# A nanobody on the edge strand of a gamma-butyrobetaine hydroxylase-like domain

The surface this nanobody covers is an acidic strand near the target's N terminus, together with a mostly nonpolar patch beside it. The target is a gamma-butyrobetaine hydroxylase-like N-terminal domain-containing protein from unclassified Chloroflexota. All structures and binding effects here come from computation, not experiment.

Target sequence: MEPEEIEVDRPKAEIRIKWNDGHAGYTELSTLRWNCPCAACKGEMGQPGRLAFINRLNPEETRLSRLEAVGLYALKPVWEDGHETGLYTYEHLRDLCQCEECMAAKPGKFKNRRLVG

Starting nanobody: QVQLVETGGGLVQAGGSLRLSCAASGRTSNIYSMAWFRQAPGTEREFVALIKRDGSTEYADSVKGRFVISRDNDKNMAYLQMNSLKSEDTAIYYCGASRLLIIDSGGGPVYFSYWGQGTQVTVSS

Structure prediction before any mutation:
Amino acid sequence: MEPEEIEVDRPKAEIRIKWNDGHAGYTELSTLRWNCPCAACKGEMGQPGRLAFINRLNPEETRLSRLEAVGLYALKPVWEDGHETGLYTYEHLRDLCQCEECMAAKPGKFKNRRLVG
Amino acid sequence: QVQLVETGGGLVQAGGSLRLSCAASGRTSNIYSMAWFRQAPGTEREFVALIKRDGSTEYADSVKGRFVISRDNDKNMAYLQMNSLKSEDTAIYYCGASRLLIIDSGGGPVYFSYWGQGTQVTVSS
Repeated sequence: MEPEEIEVDRPKAEIRIKWNDGHAGYTELSTLRWNCPCAACKGEMGQPGRLAFINRLNPEETRLSRLEAVGLYALKPVWEDGHETGLYTYEHLRDLCQCEECMAAKPGKFKNRRLVG
Repeated sequence: QVQLVETGGGLVQAGGSLRLSCAASGRTSNIYSMAWFRQAPGTEREFVALIKRDGSTEYADSVKGRFVISRDNDKNMAYLQMNSLKSEDTAIYYCGASRLLIIDSGGGPVYFSYWGQGTQVTVSS
């Protein structure tokens, strides 16, 4: 499945996504940053990344400068702190959906990783 | 792979009308949105209008009320009806199409996958 429309909603600090299977949902920008898949943030080869050692993000780490499409398979957020190394596959983006239906299917998934400030 | 061809450009007097067409060919089954952008000499390409698969539309403030975008999904065509033309509408008009529409709440559409080569519109006084 693939997204058809993505809106960066800056007042609400979220991306809203309409999918080609008819699903419509959203992911908060803070959730997106807390789940950055890049090696520096998530870690690699069994080693933890930066996000394993912090419990709070700075506000500029959760504000987008822009959102880029990469090929036909991923999005690249470019954040106001200059970070742009995370490539979010469409499968990963779907897994990060925070709509009521998706949250009910994944209880507990987003606990304790939403602090900003 | 999608190819886009614009037609219908030309010379028109201020206050007149012109209709642009954009034909999409190739692997068109997944096109979600089609759009028109324009570029005058010495300026950046600017958004004019877009239309989604369901027929909903968005317009730049500078053309709202004067231009009407439409599409024929069966023929993979988009049209731009331009009325009450002004000299400031003089530009090369580009058709865009995308499987994925990305919209920024502060700046409008920010991504299109495919572009045509453009058609010139010249509005004379």

Numbering is sequential along each chain, not an antibody scheme. Initially, the binder's CDR3 residues L101, I103 and S105 pair backbone to backbone with target E4, I6 and V8. Binder Y32, K52 and R53 meet target E4 and E5. Each round mutates the binder, starting from the best design so far, called the parent.

## The CDR3 strand and its flanks

Round 1 changes N to G at position 30, in CDR1, and L to I at position 100, in CDR3. N30 has no steady contact, while L100 lies against target P3 through I6. The predicted verdict is a gain, and this becomes the parent. G30 makes no steady contact either. I100 trades target E4 and E5 for Y90, and binder Y111 adds packing on target E68 and a hydrogen bond to the A69 backbone. Isoleucine's strand preference and more nonpolar contacts plausibly help, though G30 may contribute.

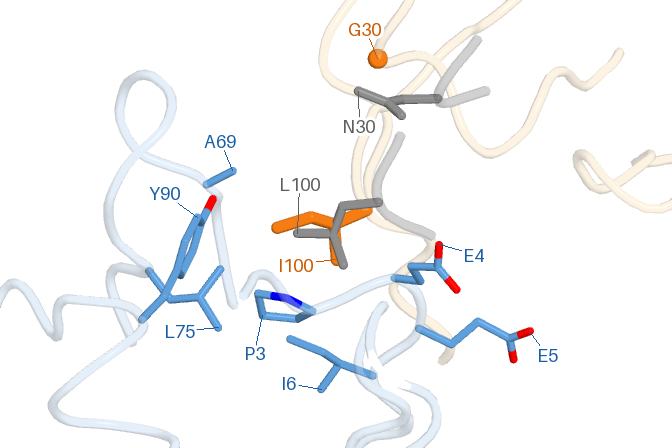
L to I at 100 and N to G at 30 with target P3, I6 and Y90; close-ups show old side chains gray, new ones orange and target residues blue. Only one of the repeated predictions is pictured each time, with dashes for its possible hydrogen bonds; the text follows the consensus of the predictions, so the two can differ.

Round 2 tries I to P at position 100, S to N at 105 and Y to E at 111. The old residues touch target P3/I6/Y90, the V8/R10 backbone and E68/A69, respectively. With these introduced, binding is predicted to weaken greatly. N105 adds hydrogen bonds to target E7 and D9, but P100 loses Y90 and E111 only grazes L67. The lost packing probably outweighs the new polar contacts.

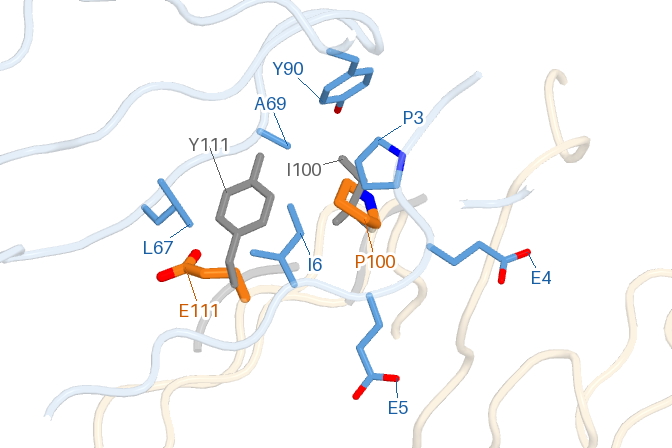
I to P at 100 and Y to E at 111 near target P3, I6, L67 and A69.

Round 3 makes R to Y at positions 27 and 99, and L to A at 101. R27 brushes target L72, R99 touches L72 and forms a salt bridge with E2, and L101 covers E5. In the model, the set appears to impair binding severely. Both tyrosines rest on target L72, and A101 keeps its backbone bonds. However, the E5 packing disappears, along with the salt bridges to target E2 and E4, which may explain the drop.

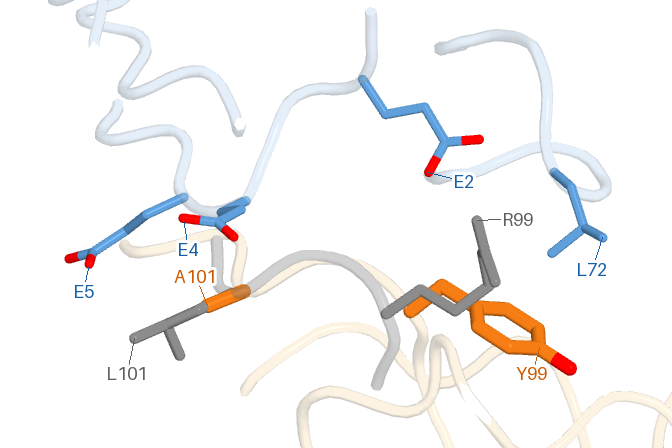
L to A at 101 and R to Y at 99 near target E2, E4, E5 and L72.

Round 4 brings I to F at position 100, S to D at 105 and Y to E at 111, replacing side chains on target P3/I6/Y90, the V8/R10 backbone and E68/A69. Relative to the parent, this is predicted to be highly detrimental. F100 reaches more of the target, including A69 and L75, but E111 hardly touches it and D105 sits near target E7 and D9. Repulsion between these acids is a likely cost.

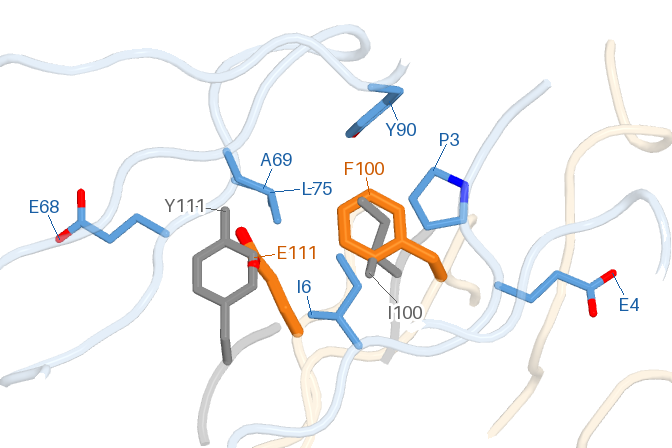
I to F at 100 and Y to E at 111 near target I6, A69, L75 and Y90.

Round 5 changes Y to F at position 32, R to E at 99 and L to R at 101. Y32 hydrogen bonds to target E5, R99 pairs with E2, and L101 lies over E5. Computed affinity falls sharply. The variant has no reliable placement, so I can only suspect the missing hydroxyl, the reversed charge or the lost leucine.

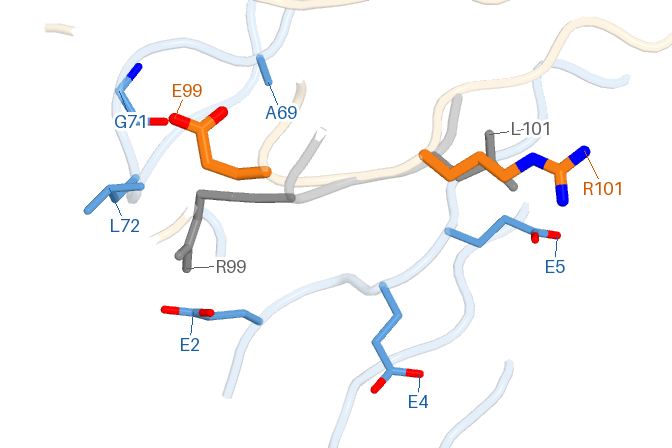
L to R at 101 and R to E at 99 near target E2, E4, E5 and L72.

## The middle of CDR3 and the CDR1 side

Round 6 makes I to W at position 102, I to M at 103 and D to Q at 104. These residues touch target L67, I6/E7/V8 and R10, respectively, the last through a salt bridge. The variant's modelled grip is looser than before. W102 spreads across target I6, L67, A69 and L75, and M103 keeps the strand pairing. Yet the R10 bridge goes, binder I100 leaves target Y90, and binder S105 loses two hydrogen bonds. The bulky ring may be displacing its neighbors.

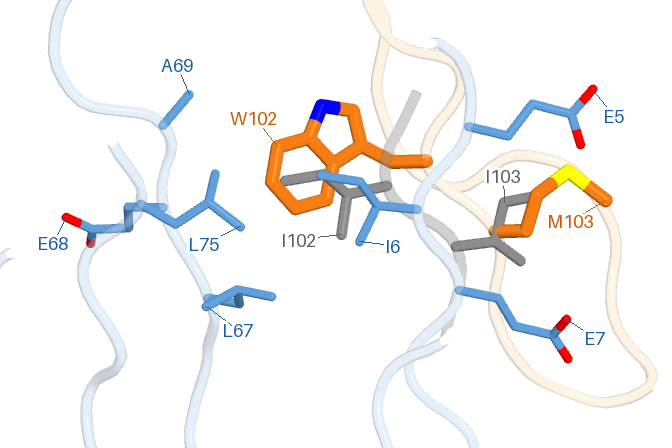
I to W at 102 and I to M at 103 near target I6, E7, L67 and L75.

Round 7 changes S to A at position 33 and V to I at 110, neither of which steadily contacts the target. The computed verdict is a gain, and both mutations enter the parent. A33 still makes no steady contact, and I110 just brushes target V8 and L67. The contacts explain little here, though better support for the loop is possible.

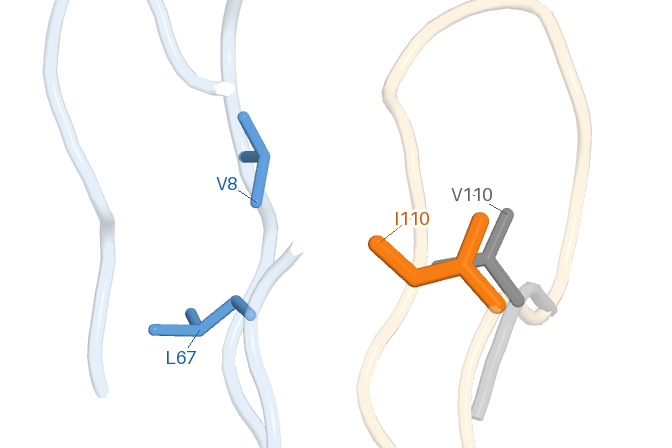
V to I at 110 near target V8 and L67.

Round 8 reverts A to S at position 33, which is off the interface, and I to L at 100, where isoleucine touches target P3, I6 and Y90. If both are introduced, binding is expected to weaken. L100 returns to target E4 and E5 and leaves Y90, while binder Y111 loses its hold on E68 and A69. This mirrors round 1 and suggests that position 100 helps seat Y111, although S33 remains a confounder.

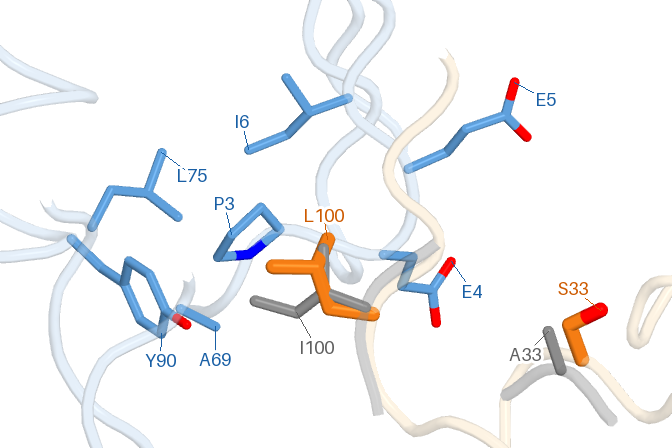
I to L at 100 and A to S at 33, with target P3, I6, A69 and Y90.

Round 9 tries Y to K at position 32 and L to F at 101. Both old side chains meet target E5, and Y32 also rests on E4. The pair appears, computationally, to impair binding badly. No dependable complex emerges. Lysine might seem to suit these glutamates, but shape may matter as much as charge here.

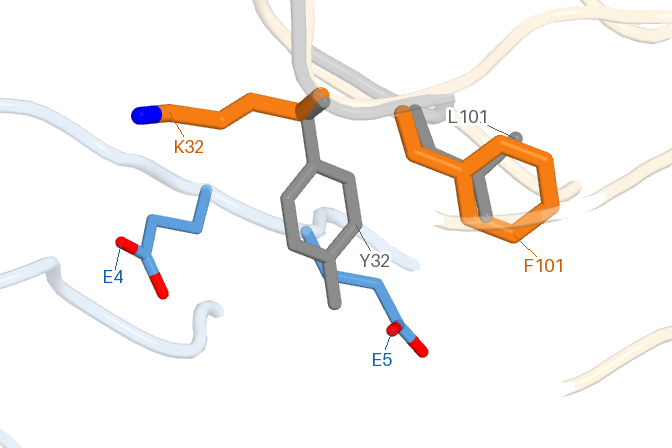
L to F at 101 and Y to K at 32 near target E4 and E5.

Round 10 makes D to G at position 104, S to G at 105 and Y to F at 111. D104 pairs with target R10, S105 bonds to the V8/R10 backbone, and Y111 holds E68/A69. The prediction is that this is strongly detrimental. G104 bonds to target R10 through its backbone, G105 switches from V8 to L67, and F111 has no steady contact. Consecutive glycines probably loosen the loop, and phenylalanine lacks tyrosine's hydrogen-bonding hydroxyl.

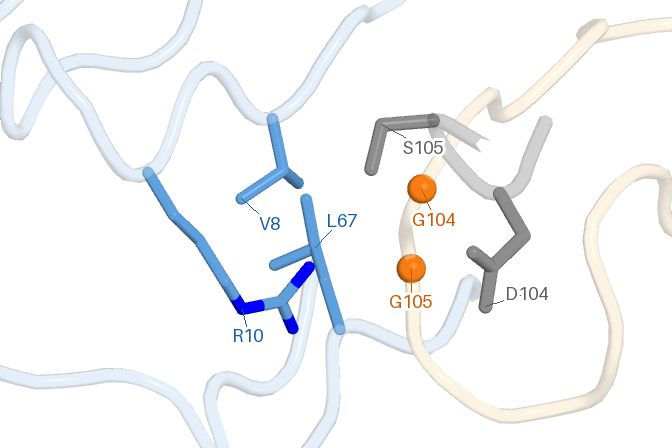
S to G at 105 and D to G at 104 near target V8, R10 and L67, with the old binder overlaid on the new pose.

## The nonpolar patch and the charged rim

Round 11 brings I to R at position 102, I to L at 103 and S to I at 105. I102 packs against target I6, L67 and E68, while the other two pair with the target strand. Predicted affinity drops steeply. The model cannot settle on a pose, perhaps because arginine puts a charge against nonpolar side chains.

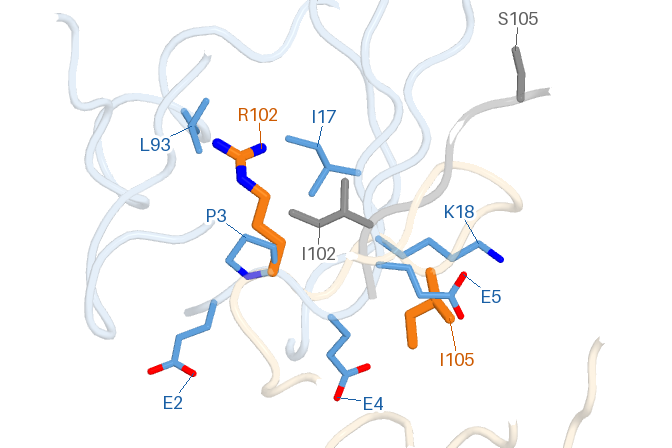
S to I at 105 and I to R at 102, overlaid on the parent's pose, with target E2 through E5, I17, K18 and L93.

Round 12 changes I to V at position 100 and Y to E at 111, which contact target P3/I6/Y90 and E68/A69. The predicted grip is looser than the parent's. The shorter V100 misses target Y90, and E111 finds no steady partner, so lost packing is the likely cause. Rounds 2 and 4 share E111 but fare worse, suggesting that their other mutations carry costs too.

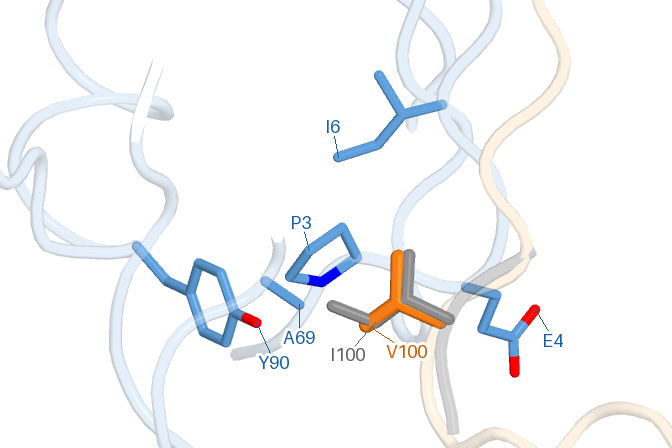
I to V at 100 near target P3, I6 and Y90.

Round 13 makes R to K at position 53, in CDR2, and I to P at 102. R53 forms a salt bridge with target E4, and I102 rests on I6, L67 and E68. The computed verdict is a large loss. No trustworthy pose results. Lysine preserves the charge, so I suspect proline distorting the paired strand, though it is not tested alone.

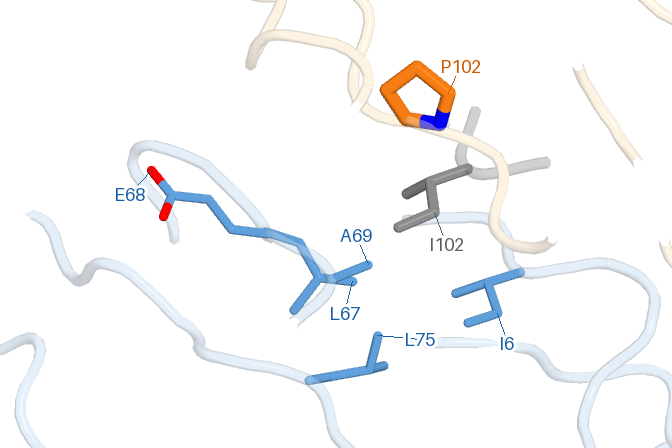
I to P at 102 near target I6, L67 and E68.

Round 14 changes E to N at position 58, which has no steady contact, and D to G at 104, which pairs with target R10. With these introduced, binding is expected to stay about the same, and the parent is kept. N58 stays off the target, G104 skims E7 and V8, and binder I103 adds packing on target E7. The R10 bridge looks dispensable, which points round 10's loss toward positions 105 and 111 or the glycine pair.

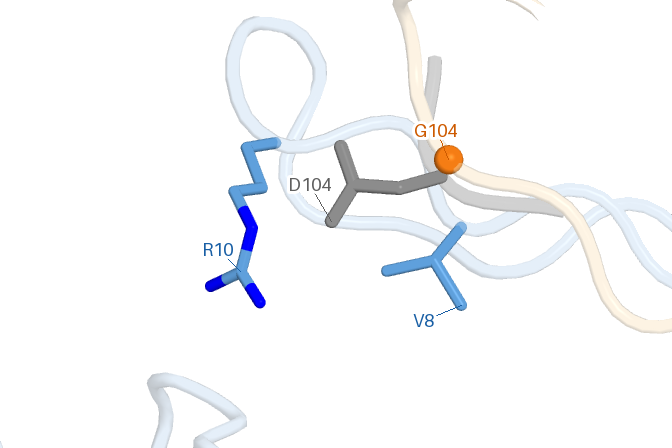
D to G at 104 near target V8 and R10.

Round 15 tries I to R at position 100, I to P at 102 and I to V at 110. These isoleucines touch target P3/I6/Y90, I6/L67/E68 and, lightly, V8/L67. The combination appears to impair modelled binding severely. Its placement is uncertain, but disrupting both side chains that cover target I6 is a plausible cause.

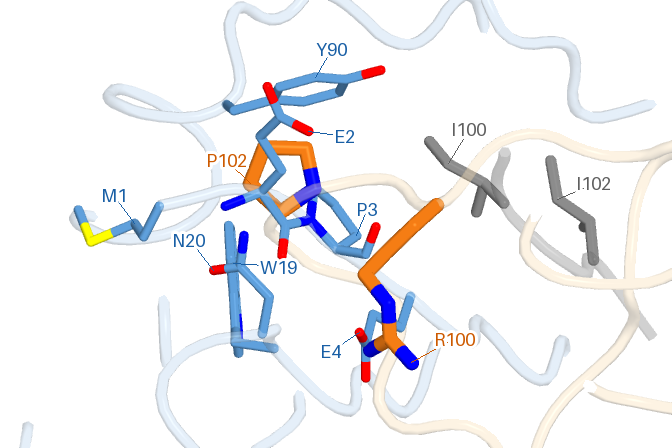
I to R at 100 and I to P at 102, overlaid on the parent's pose, near target P3, E4, W19 and Y90.

Round 16 makes R to S at position 53, the partner of target E4, and I to K at 100, which sits on P3, I6 and Y90. This is predicted to be very detrimental relative to the parent. Again there is no convincing pose. The pair probably removes a useful charge at the rim while adding one to a nonpolar site.

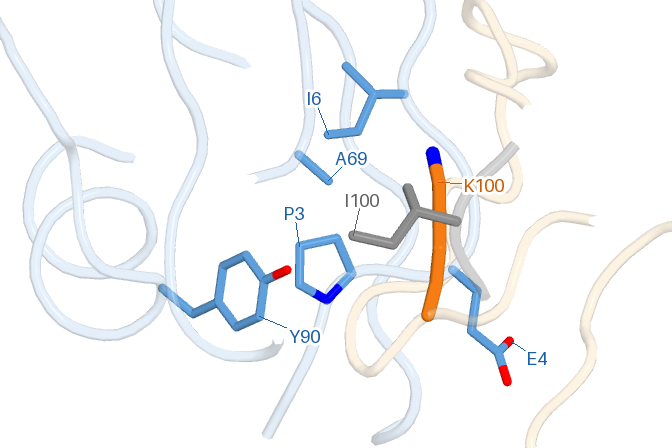
I to K at 100, overlaid on the parent's pose, near target P3, I6 and Y90.

Round 17 brings R to H at position 99, I to T at 103 and G to Y at 108. R99 touches target E2 and L72, I103 pairs with I6 and V8, and G108 has no steady contact. Computed affinity rises, and all three carry forward. H99 keeps target L72 without the E2 bridge, T103 keeps the backbone bonds, and Y108 makes no steady contact. Binder S105 even loses a hydrogen bond, so contacts do not explain the gain. Threonine may suit a strand beside acidic residues, and replacing glycine may stiffen the loop.

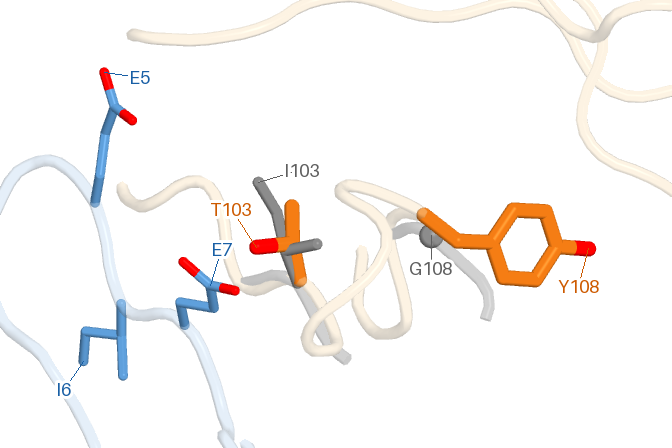
I to T at 103 and G to Y at 108, with target E5, I6 and E7.

Round 18 changes R to L at position 53 and L to G at 101, replacing the salt bridge partner of target E4 and the side chain over E5. The modelled grip is far looser than before. L53 has no steady contact, and G101 keeps only its backbone bonds. As in round 3, strand pairing seems insufficient once these two side-chain contacts go.

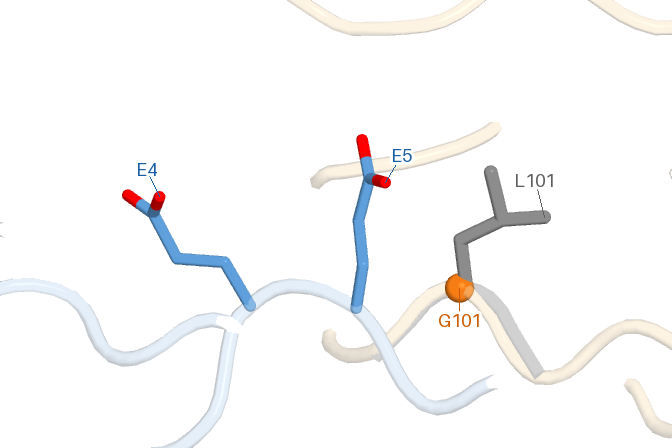
L to G at 101 near target E4 and E5.

## The whole interface

The best design comes from round 17. It carries G30, A33, H99, I100, T103, Y108 and I110, and is predicted to bind far better than the start, with a confidently modelled interface.

Final nanobody: QVQLVETGGGLVQAGGSLRLSCAASGRTSGIYAMAWFRQAPGTEREFVALIKRDGSTEYADSVKGRFVISRDNDKNMAYLQMNSLKSEDTAIYYCGASHILITDSGGYPIYFSYWGQGTQVTVSS

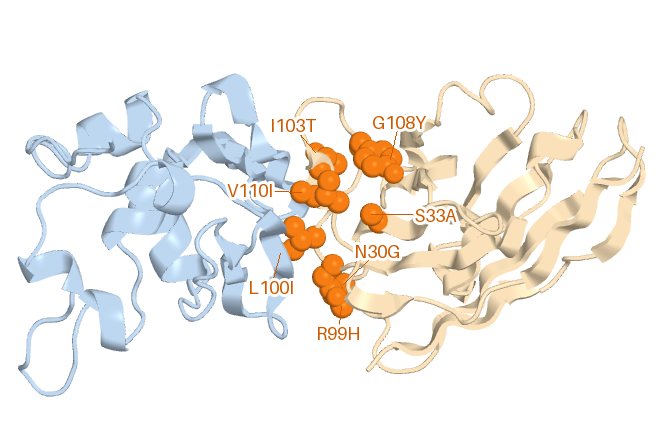
The final complex, with the target pale blue, the binder pale orange and side chains that differ from the start as orange spheres.

The predictions favor a CDR3 strand that pairs with target E4, I6 and V8 through binder positions 101, 103 and 105, with leucine, threonine and serine there in the best design. They favor isoleucine at binder 100 against target P3, I6 and Y90, isoleucine at 102 against L67, and tyrosine at 111 on E68 and A69. Binder Y32, K52, R53 and L101 surround target E4 and E5, though K52 is never varied. The salt bridges to target E2 and R10 look optional.

Since mutations always come in groups, individual assignments remain inferences. The predictions argue against proline or positive charge at binder 100 and 102, acids at 105 and 111, paired glycines at 104 and 105, and replacing L101. Larger aromatics at 100 or 102 add contacts, but the variants carrying them are predicted to bind less well.